# Mutating a nanobody against a transposase domain

The target is a bacterial transposase InsH N-terminal domain-containing protein.

Target sequence: MRGSKNRQSAMFYAIRTEHFVPADHPLRPIKKMVDAELARLNDRFNAAYSNIGRPSVPPEHLIKATLLQALYSIRSERKLCEDIAADMRLRWFLDMKPDDPVFDHSTFTKNRDRFHEHGLM

Starting nanobody, numbered sequentially along the chain: QVQLQESGGGLVQAGSSLRLACAATGSFDSSNDLGWYRQAPGKQRGMVAIIASGGGTIYADSVKGRFTISRDNAKNTVYLQMNSLKPEDTATYYCHASTETKRHGVFELLHYWGQGTQVTVSS

In silico complex, binder last:
């Protein structure tokens, strides 16, 4: 891994939660790949939301949380939000602070529907 | 299965100390991450302190320097030493354990919660 990091505060807190993720954990290469793809798609996200306003759940969180739901076979959006609230591995993957509030499941669903409506998959 | 039972809560005056304990039974071992969360009326349950299976700790900013989490693997017990208690520390405190298992190439997240113990700090 490169020694330098983004200066975003979310990356700083991701380093603190990284302690809970073993060095050989399969989420590590997945996170690297997903973060690279999200960086590449940033202009598309900005363009899609410029006409209708920023969503309450960032598109990066939507994509990563949906991926976590699939990878861990999480049955519902409610359970997904509950697991993110209490699991430092998931918070690390999402670049969330350990004490950040987690979006509720209904808000997550609304933002995912809006995301699909604008073709951001 | 892991079962968690909290103890040590109560009513105390501001500035006092309490020590919470959480005894784990069942399939508990040192591979679990352990933590304390709290919930005040009308609030979401929030992280207080977590201790990783490897020993690393994280604290909420509001309790850093006042609270100390520790684990005793021989007794399957996690502790929260709570010093310099303030009225805003009043909440139900929940013990939490988490781990993941791998079956047929698929990870499964396992989360366990205690029933909670009340801590009330009067001014």
């Amino acid at each position: 891994m490169r020694g330098s990091k983004n200066r975003q505060s979310a990356m700083f807190y991701a380093i603190r939660t990284e302690h809970f993720v073993p060095a050989d954990h399969p989420l590590r290469p997945i996170k690297k790949m997903v973060d690279a793809e999200l960086a590449r798609l940033n202009d598309r996200f900005n363009a899609a939301y410029s006409n209708i306003g920023r969503p309450s759940v960032p598109p990066e969180h939507l994509i990563k949380a949906t991926l976590l739901q699939a990878l861990y076979s999480i049955r519902s959006e409610r359970k997904l939000c509950e697991d993110i609230a209490a699991d430092m591995r998931l918070r690390w993957f999402l670049d969330m602070k350990p004490d950040d509030p987690v979006f509720d499941h209904s808000t997550f669903t609304k933002n995912r529907d809006r995301f699909h409506e604008h073709g951001l998959m | 299965q892991v079962q968690l039972q909290e103890s040590g809560g109560g009513l105390v005056q501001a500035g006092s100390s309490l020590r919470l304990a959480c005894a784990a039974t069942g399939s508990f071992d040192s591979s679990n991450d352990l933590g304390w969360y709290r919930q005040a009326p009308g609030k979401q349950r929030g992280m207080v302190a977590i201790i990783a299976s490897g020993g690393g700790t994280i604290y909420a900013d509001s309790v850093k320097g006042r609270f100390t989490i520790s684990r005793d693997n021989a007794k399957n017990t996690v502790y929260l030493q709570m010093n310099s208690l303030k009225p805003e520390d009043t909440a139900t405190y929940y013990c939490h354990a988490s781990t993941e298992t791998k079956r047929h190439g698929v990870f499964e997240l396992l989360h366990y919660w205690g029933q909670g113990t009340q801590v009330t700090v009067s001014s």

Structures and outcomes alike are computed, so a prediction rather than an experiment settles each comparison.

## Variant 1

Problem: Where does mutating the binder's Glu100 to Asp leave predicted binding relative to the starting design?

Solution: About level, so the start remains the running best. In CDR3, either acid hydrogen-bonds to target His25 and Tyr72 and forms a salt bridge with Arg89. The shorter side chain apparently still reaches its partners.

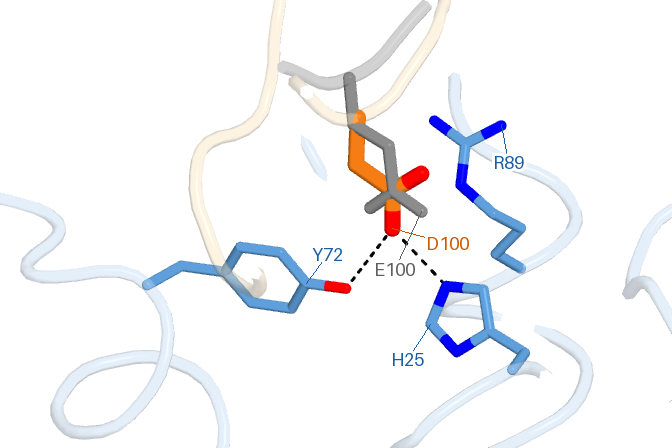
Glu100 to Asp beside target His25, Tyr72 and Arg89, with the old side chain gray, the new orange and target residues blue. These views use one predicted model apiece and draw its polar contacts as dashes; the description keeps to bonds found in a majority of the models.

## Variant 2

Problem: Would you expect Ser98 to Asn with His111 to Asn to loosen the binder's hold?

Solution: Yes, the predicted hold loosens greatly, and both CDR3 mutations are dropped. Beforehand, Ser98 grazes target Arg89, while His111 rests against target Ala86 and hydrogen-bonds to Asp87. The variant has no reliable pose, and the two effects cannot be separated.

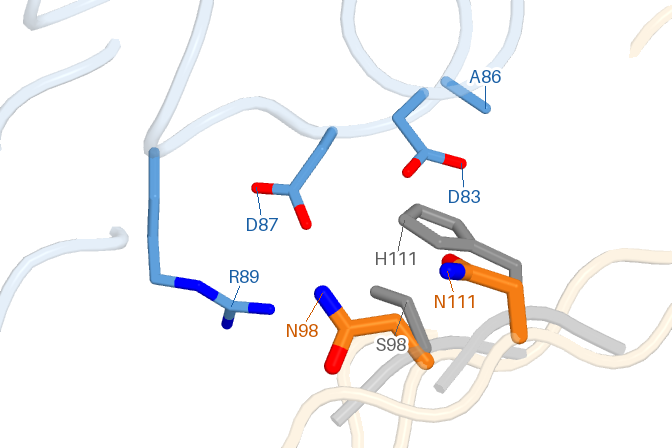
His111 to Asn and Ser98 to Asn, overlaid on the earlier pose near target Asp83, Ala86, Asp87 and Arg89.

## Variant 3

Problem: How do Ala52 to Tyr, Ile58 to Thr, Val106 to Phe and Phe107 to Ile alter the way the binder recognises the target?

Solution: Predicted recognition worsens sharply, and none is kept. In the running best, CDR2's Ala52 and Ile58 meet target Phe20. In CDR3, Val106 brushes target Leu71 and Ser73, and Phe107 lies against target Pro26 and Tyr72. Without a dependable new pose, the contacts identify no culprit.

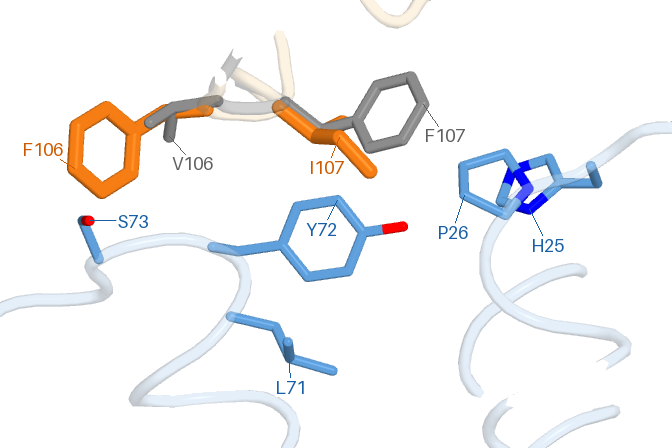
Phe107 to Ile and Val106 to Phe near target Pro26, Leu71, Tyr72 and Ser73.

## Variant 4

Problem: If Ser98 to Glu were the only difference from the running best, would binding remain the same?

Solution: No, predicted binding would fall steeply, so serine stays. An acid near target Arg89 looks attractive, but the variant cannot be placed with confidence. Position 98 may have little room, which would also fit the asparagine in variant 2.

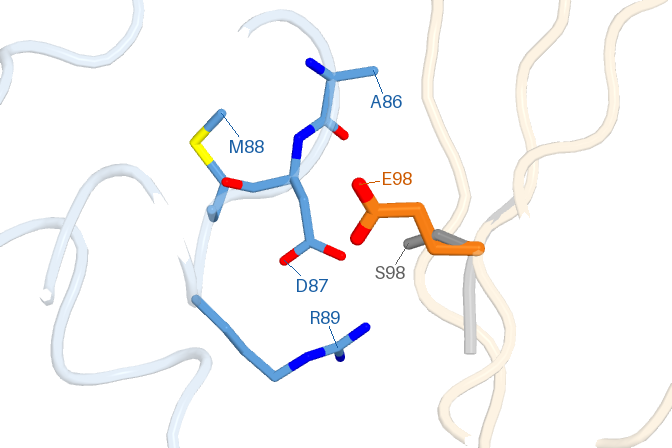
Ser98 to Glu, overlaid on the earlier pose near target Ala86, Asp87, Met88 and Arg89.

## Variant 5

Problem: Where does the Ile58 to Pro variant stand relative to the running best?

Solution: Behind it in predicted binding, so isoleucine stays. Ile58 nestles against target Arg16, Thr17, Phe20 and Pro98. Proline may sacrifice that packing or distort the CDR2 backbone, though there is no trustworthy pose to check.

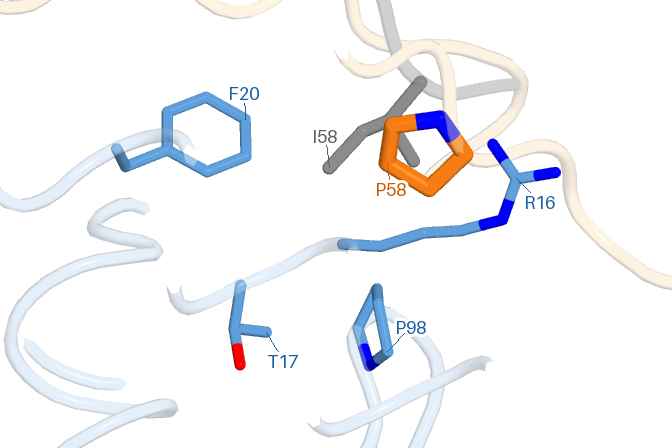
Ile58 to Pro near target Arg16, Thr17, Phe20 and Pro98.

## Variant 6

Problem: Would you expect Ile58 to Phe with Glu100 to Asp to loosen the binder's hold?

Solution: Yes, the modelled hold loosens, and the pair is discarded. The pose is uncertain, but Asp100 alone changes little in variant 1, making Phe58 the likelier cause. Its ring may be too bulky for the space isoleucine fills.

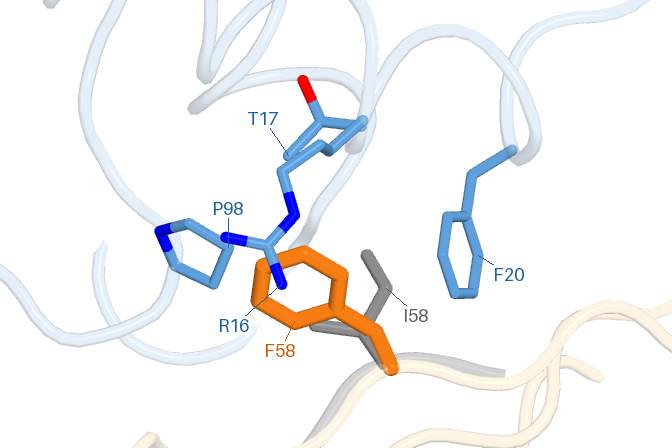
Ile58 to Phe, overlaid on the earlier pose near target Arg16, Thr17, Phe20 and Pro98.

## Variant 7

Problem: How does Gly56 to Tyr alter the way the binder recognises the target?

Solution: Predicted recognition improves, giving a new running best. Glycine in CDR2 only skims target His19 and Phe20, whereas tyrosine packs against both and against Arg16. Its broad ring plausibly covers helix surface that glycine leaves exposed. The binder's His111 also gains contact with target Asp83.

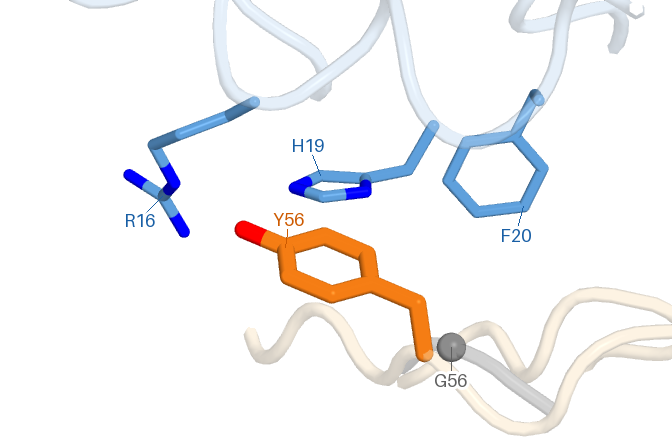
Gly56 to Tyr near target Arg16, His19 and Phe20.

## Variant 8

Problem: If Leu109 to Ile were the only difference from the running best, would binding remain the same?

Solution: No, computed binding would decrease, so leucine stays. This CDR3 position keeps target Tyr72 and Leu90 but trades Asp83 for Asp87, while the binder's His111 loses its hydrogen bond to that same Asp87. Both side chains are hydrophobic and equally large, suggesting that shape matters here.

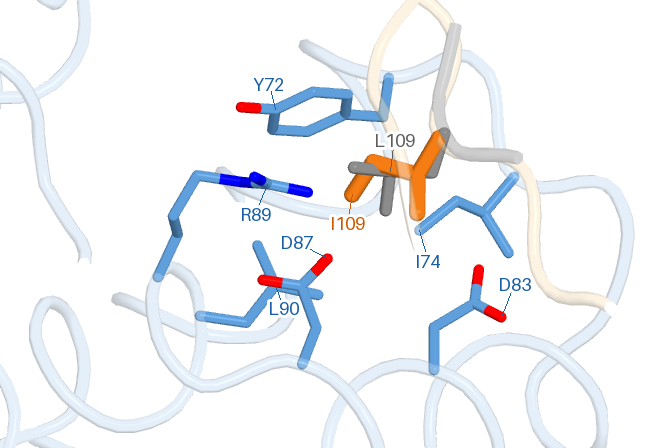
Leu109 to Ile near target Tyr72, Asp83, Asp87 and Leu90.

## Variant 9

Problem: Where does a variant combining Ala52 to Asn, Gly54 to Glu, Phe107 to Leu and Glu108 to Arg stand against the running best?

Solution: Ahead in predicted binding, and all four are carried forward. Asn52 keeps contact with target Phe20 and adds a hydrogen bond to the backbone of His19. Leu107 retains target Tyr72 but loses Pro26. Binder position 54 makes no lasting contact either way, and 108 remains peripheral. The new hydrogen bond is a plausible contributor, but no variant isolates it.

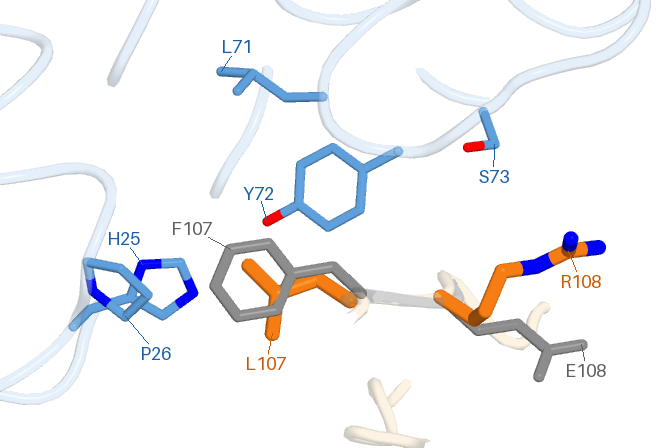
Phe107 to Leu and Glu108 to Arg near target Pro26, Tyr72 and Ser73.

## Variant 10

Problem: Would you expect Tyr56 to Gly with Glu100 to Tyr to loosen the binder's hold?

Solution: Yes, the predicted hold is far looser, and neither is kept. Gly56 gives up the packing against target His19 and Phe20. Tyr100 still touches target His25 and Arg89, but loses the salt bridge and the hydrogen bonds to His25 and Tyr72. Both losses probably matter, in unknown proportions.

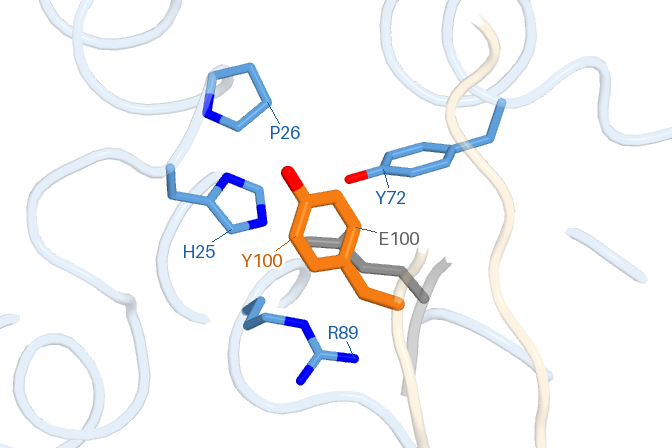
Glu100 to Tyr near target His25, Pro26, Tyr72 and Arg89.

## Variant 11

Problem: How do Asp33 to Tyr and Ile51 to Trp alter the binder's recognition of the target?

Solution: Modelled recognition worsens, so both are dropped. In CDR1, Tyr33 keeps target Phe20 and adds hydrogen bonds to the backbone of Ala86 and Met88, but forfeits the salt bridge with Arg89. Binder position 51 hardly reaches the target either way. Elsewhere, hydrogen bonds appear from the binder's Gln44 and Ser98, while His111 loses its bond to target Asp87. The gains may not repay the lost charge pairing, although bulky Trp51 could also be responsible.

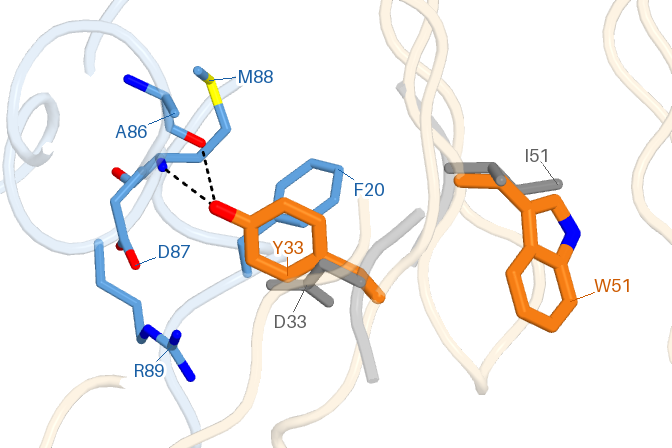
Asp33 to Tyr and Ile51 to Trp near target Phe20, Ala86, Met88 and Arg89.

## Variant 12

Problem: If Asn52 to Gly and Leu107 to Thr were the only differences from the running best, would binding remain the same?

Solution: No, predicted binding would drop greatly, and neither is adopted. Gly52 lets go of target His19 and Phe20, Thr107 loses target Tyr72, and the binder shifts position. The smaller residues probably remove support from CDR2 and CDR3 at once.

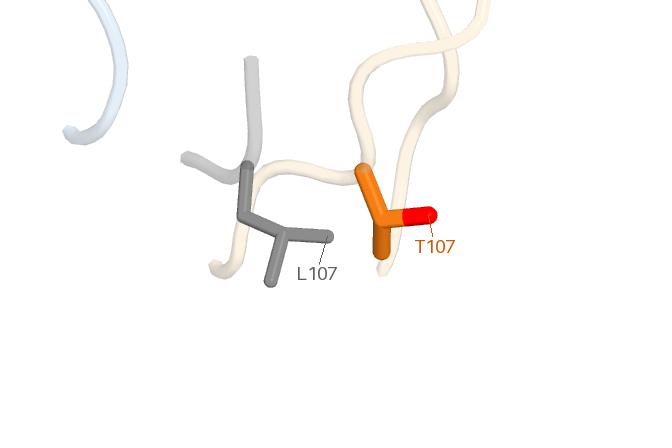
Leu107 to Thr, with the old binder overlaid on the new pose and no target residue near enough to draw.

## Variant 13

Problem: Where does the Ile58 to Val variant stand relative to the running best?

Solution: Roughly level in predicted binding, so isoleucine stays. Valine loses target Arg16 but keeps Phe20 and Pro98. Together with the earlier variants at 58, this suggests that a modest, branched hydrophobic side chain supplies the packing that matters.

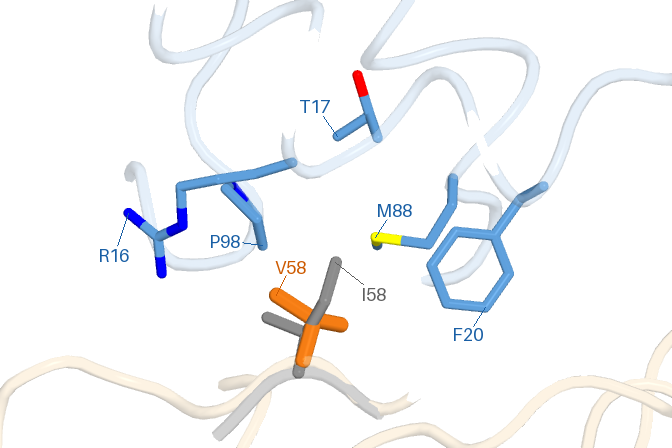
Ile58 to Val near target Arg16, Phe20 and Pro98.

## Variant 14

Problem: Would you expect Tyr56 to Arg, Tyr59 to Ser, His96 to Tyr and Leu109 to Phe to loosen the binder's hold?

Solution: Yes, the computed hold loosens, and all are discarded. Arg56 hydrogen-bonds to target His19 but loses Phe20, and Ser59 gives up a faint touch on target Arg16. Tyr96 adds a hydrogen bond to the target's Ala86 backbone. Phe109 trades target Asp83 for Arg89, while the binder's Glu100 loses its bond to target Tyr72. Disturbed packing may outweigh the new bonds, but no single mutation can be blamed.

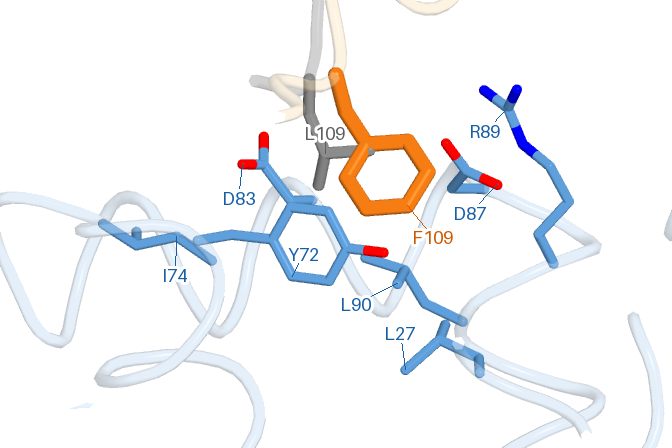
Leu109 to Phe near target Tyr72, Asp83, Arg89 and Leu90.

## Variant 15

Problem: How do Asn32 to Ser and Glu100 to Asp alter the binder's recognition of the target?

Solution: Predicted recognition improves, and both join the running best. Asp100 preserves the polar bonds to target His25, Tyr72 and Arg89 and adds packing against Tyr72. Position 32, in CDR1, has no stable target contact before or after. Since Asp100 makes little difference in variant 1, the contacts do not clearly explain this gain.

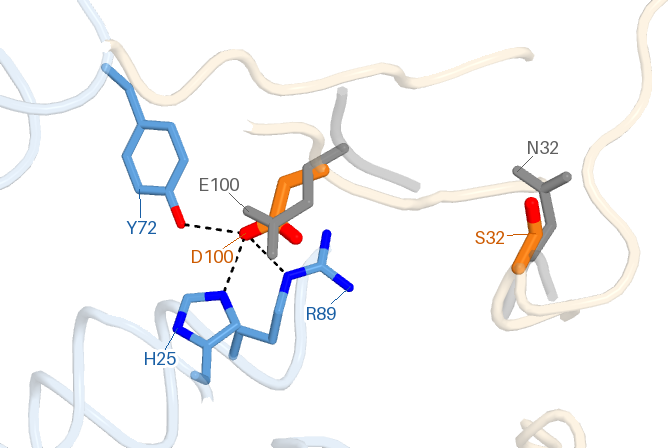
Glu100 to Asp and Asn32 to Ser, shown with target His25, Tyr72 and Arg89.

## Variant 16

Problem: If Leu109 to Pro were the only difference from the running best, would binding remain the same?

Solution: No, predicted binding would decrease sharply, so leucine stays. Proline keeps target Tyr72 but loses Asp83. The binder's Asp100 also loses its packing against target His25 and Tyr72 and its hydrogen bond to the latter. Proline's constrained backbone may reshape CDR3, spreading the damage.

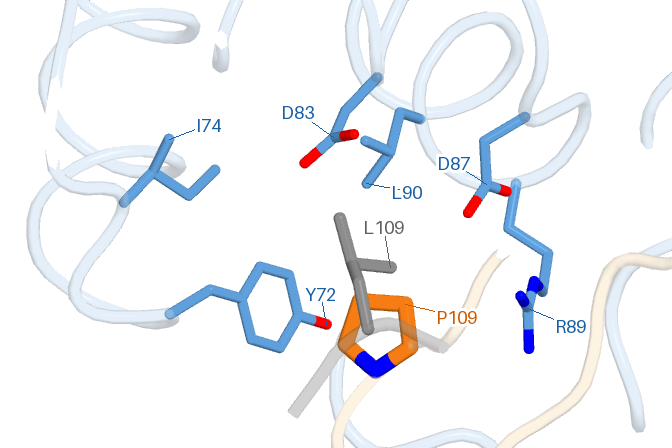
Leu109 to Pro near target Tyr72, Asp83, Asp87 and Leu90.

## What this target wants from a binder

The overall best is variant 15: QVQLQESGGGLVQAGSSLRLACAATGSFDSSSDLGWYRQAPGKQRGMVAIINSEGYTIYADSVKGRFTISRDNAKNTVYLQMNSLKPEDTATYYCHASTDTKRHGVLRLLHYWGQGTQVTVSS

It carries Asn32 to Ser, Ala52 to Asn, Gly54 to Glu, Gly56 to Tyr, Glu100 to Asp, Phe107 to Leu and Glu108 to Arg. Its predicted binding is far better than the start's, and its interface is modelled with confidence.

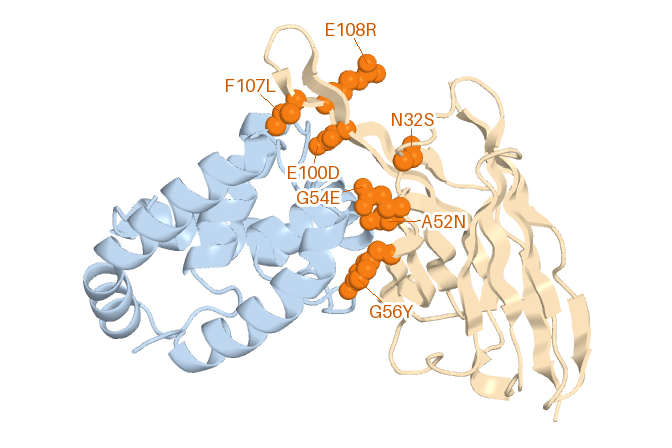
The whole final complex, with the target pale blue, the binder pale orange and side chains that differ from the start as orange spheres.

Around target His19 and Phe20, the predictions favor tyrosine at binder position 56, the only gain traced to a single mutation, and isoleucine or valine at 58. Asn52 may help by bonding to the target backbone.

Around target His25, Tyr72 and Arg89, they favor an acid at binder position 100 and probably at 33, leucine at 109, and leucine or phenylalanine at 107. Near target Ala86 and Asp87, they favor keeping the binder's small Ser98 and, less certainly, its hydrogen-bonding His111. Framework residues Tyr37, Met47 and Trp113 also touch the target but remain untested.

The predictions argue against proline at 58 or 109, isoleucine at 109, glutamate at 98, and shrinking 52 and 107 together. They also caution against giving up established packing or salt bridges for new hydrogen bonds.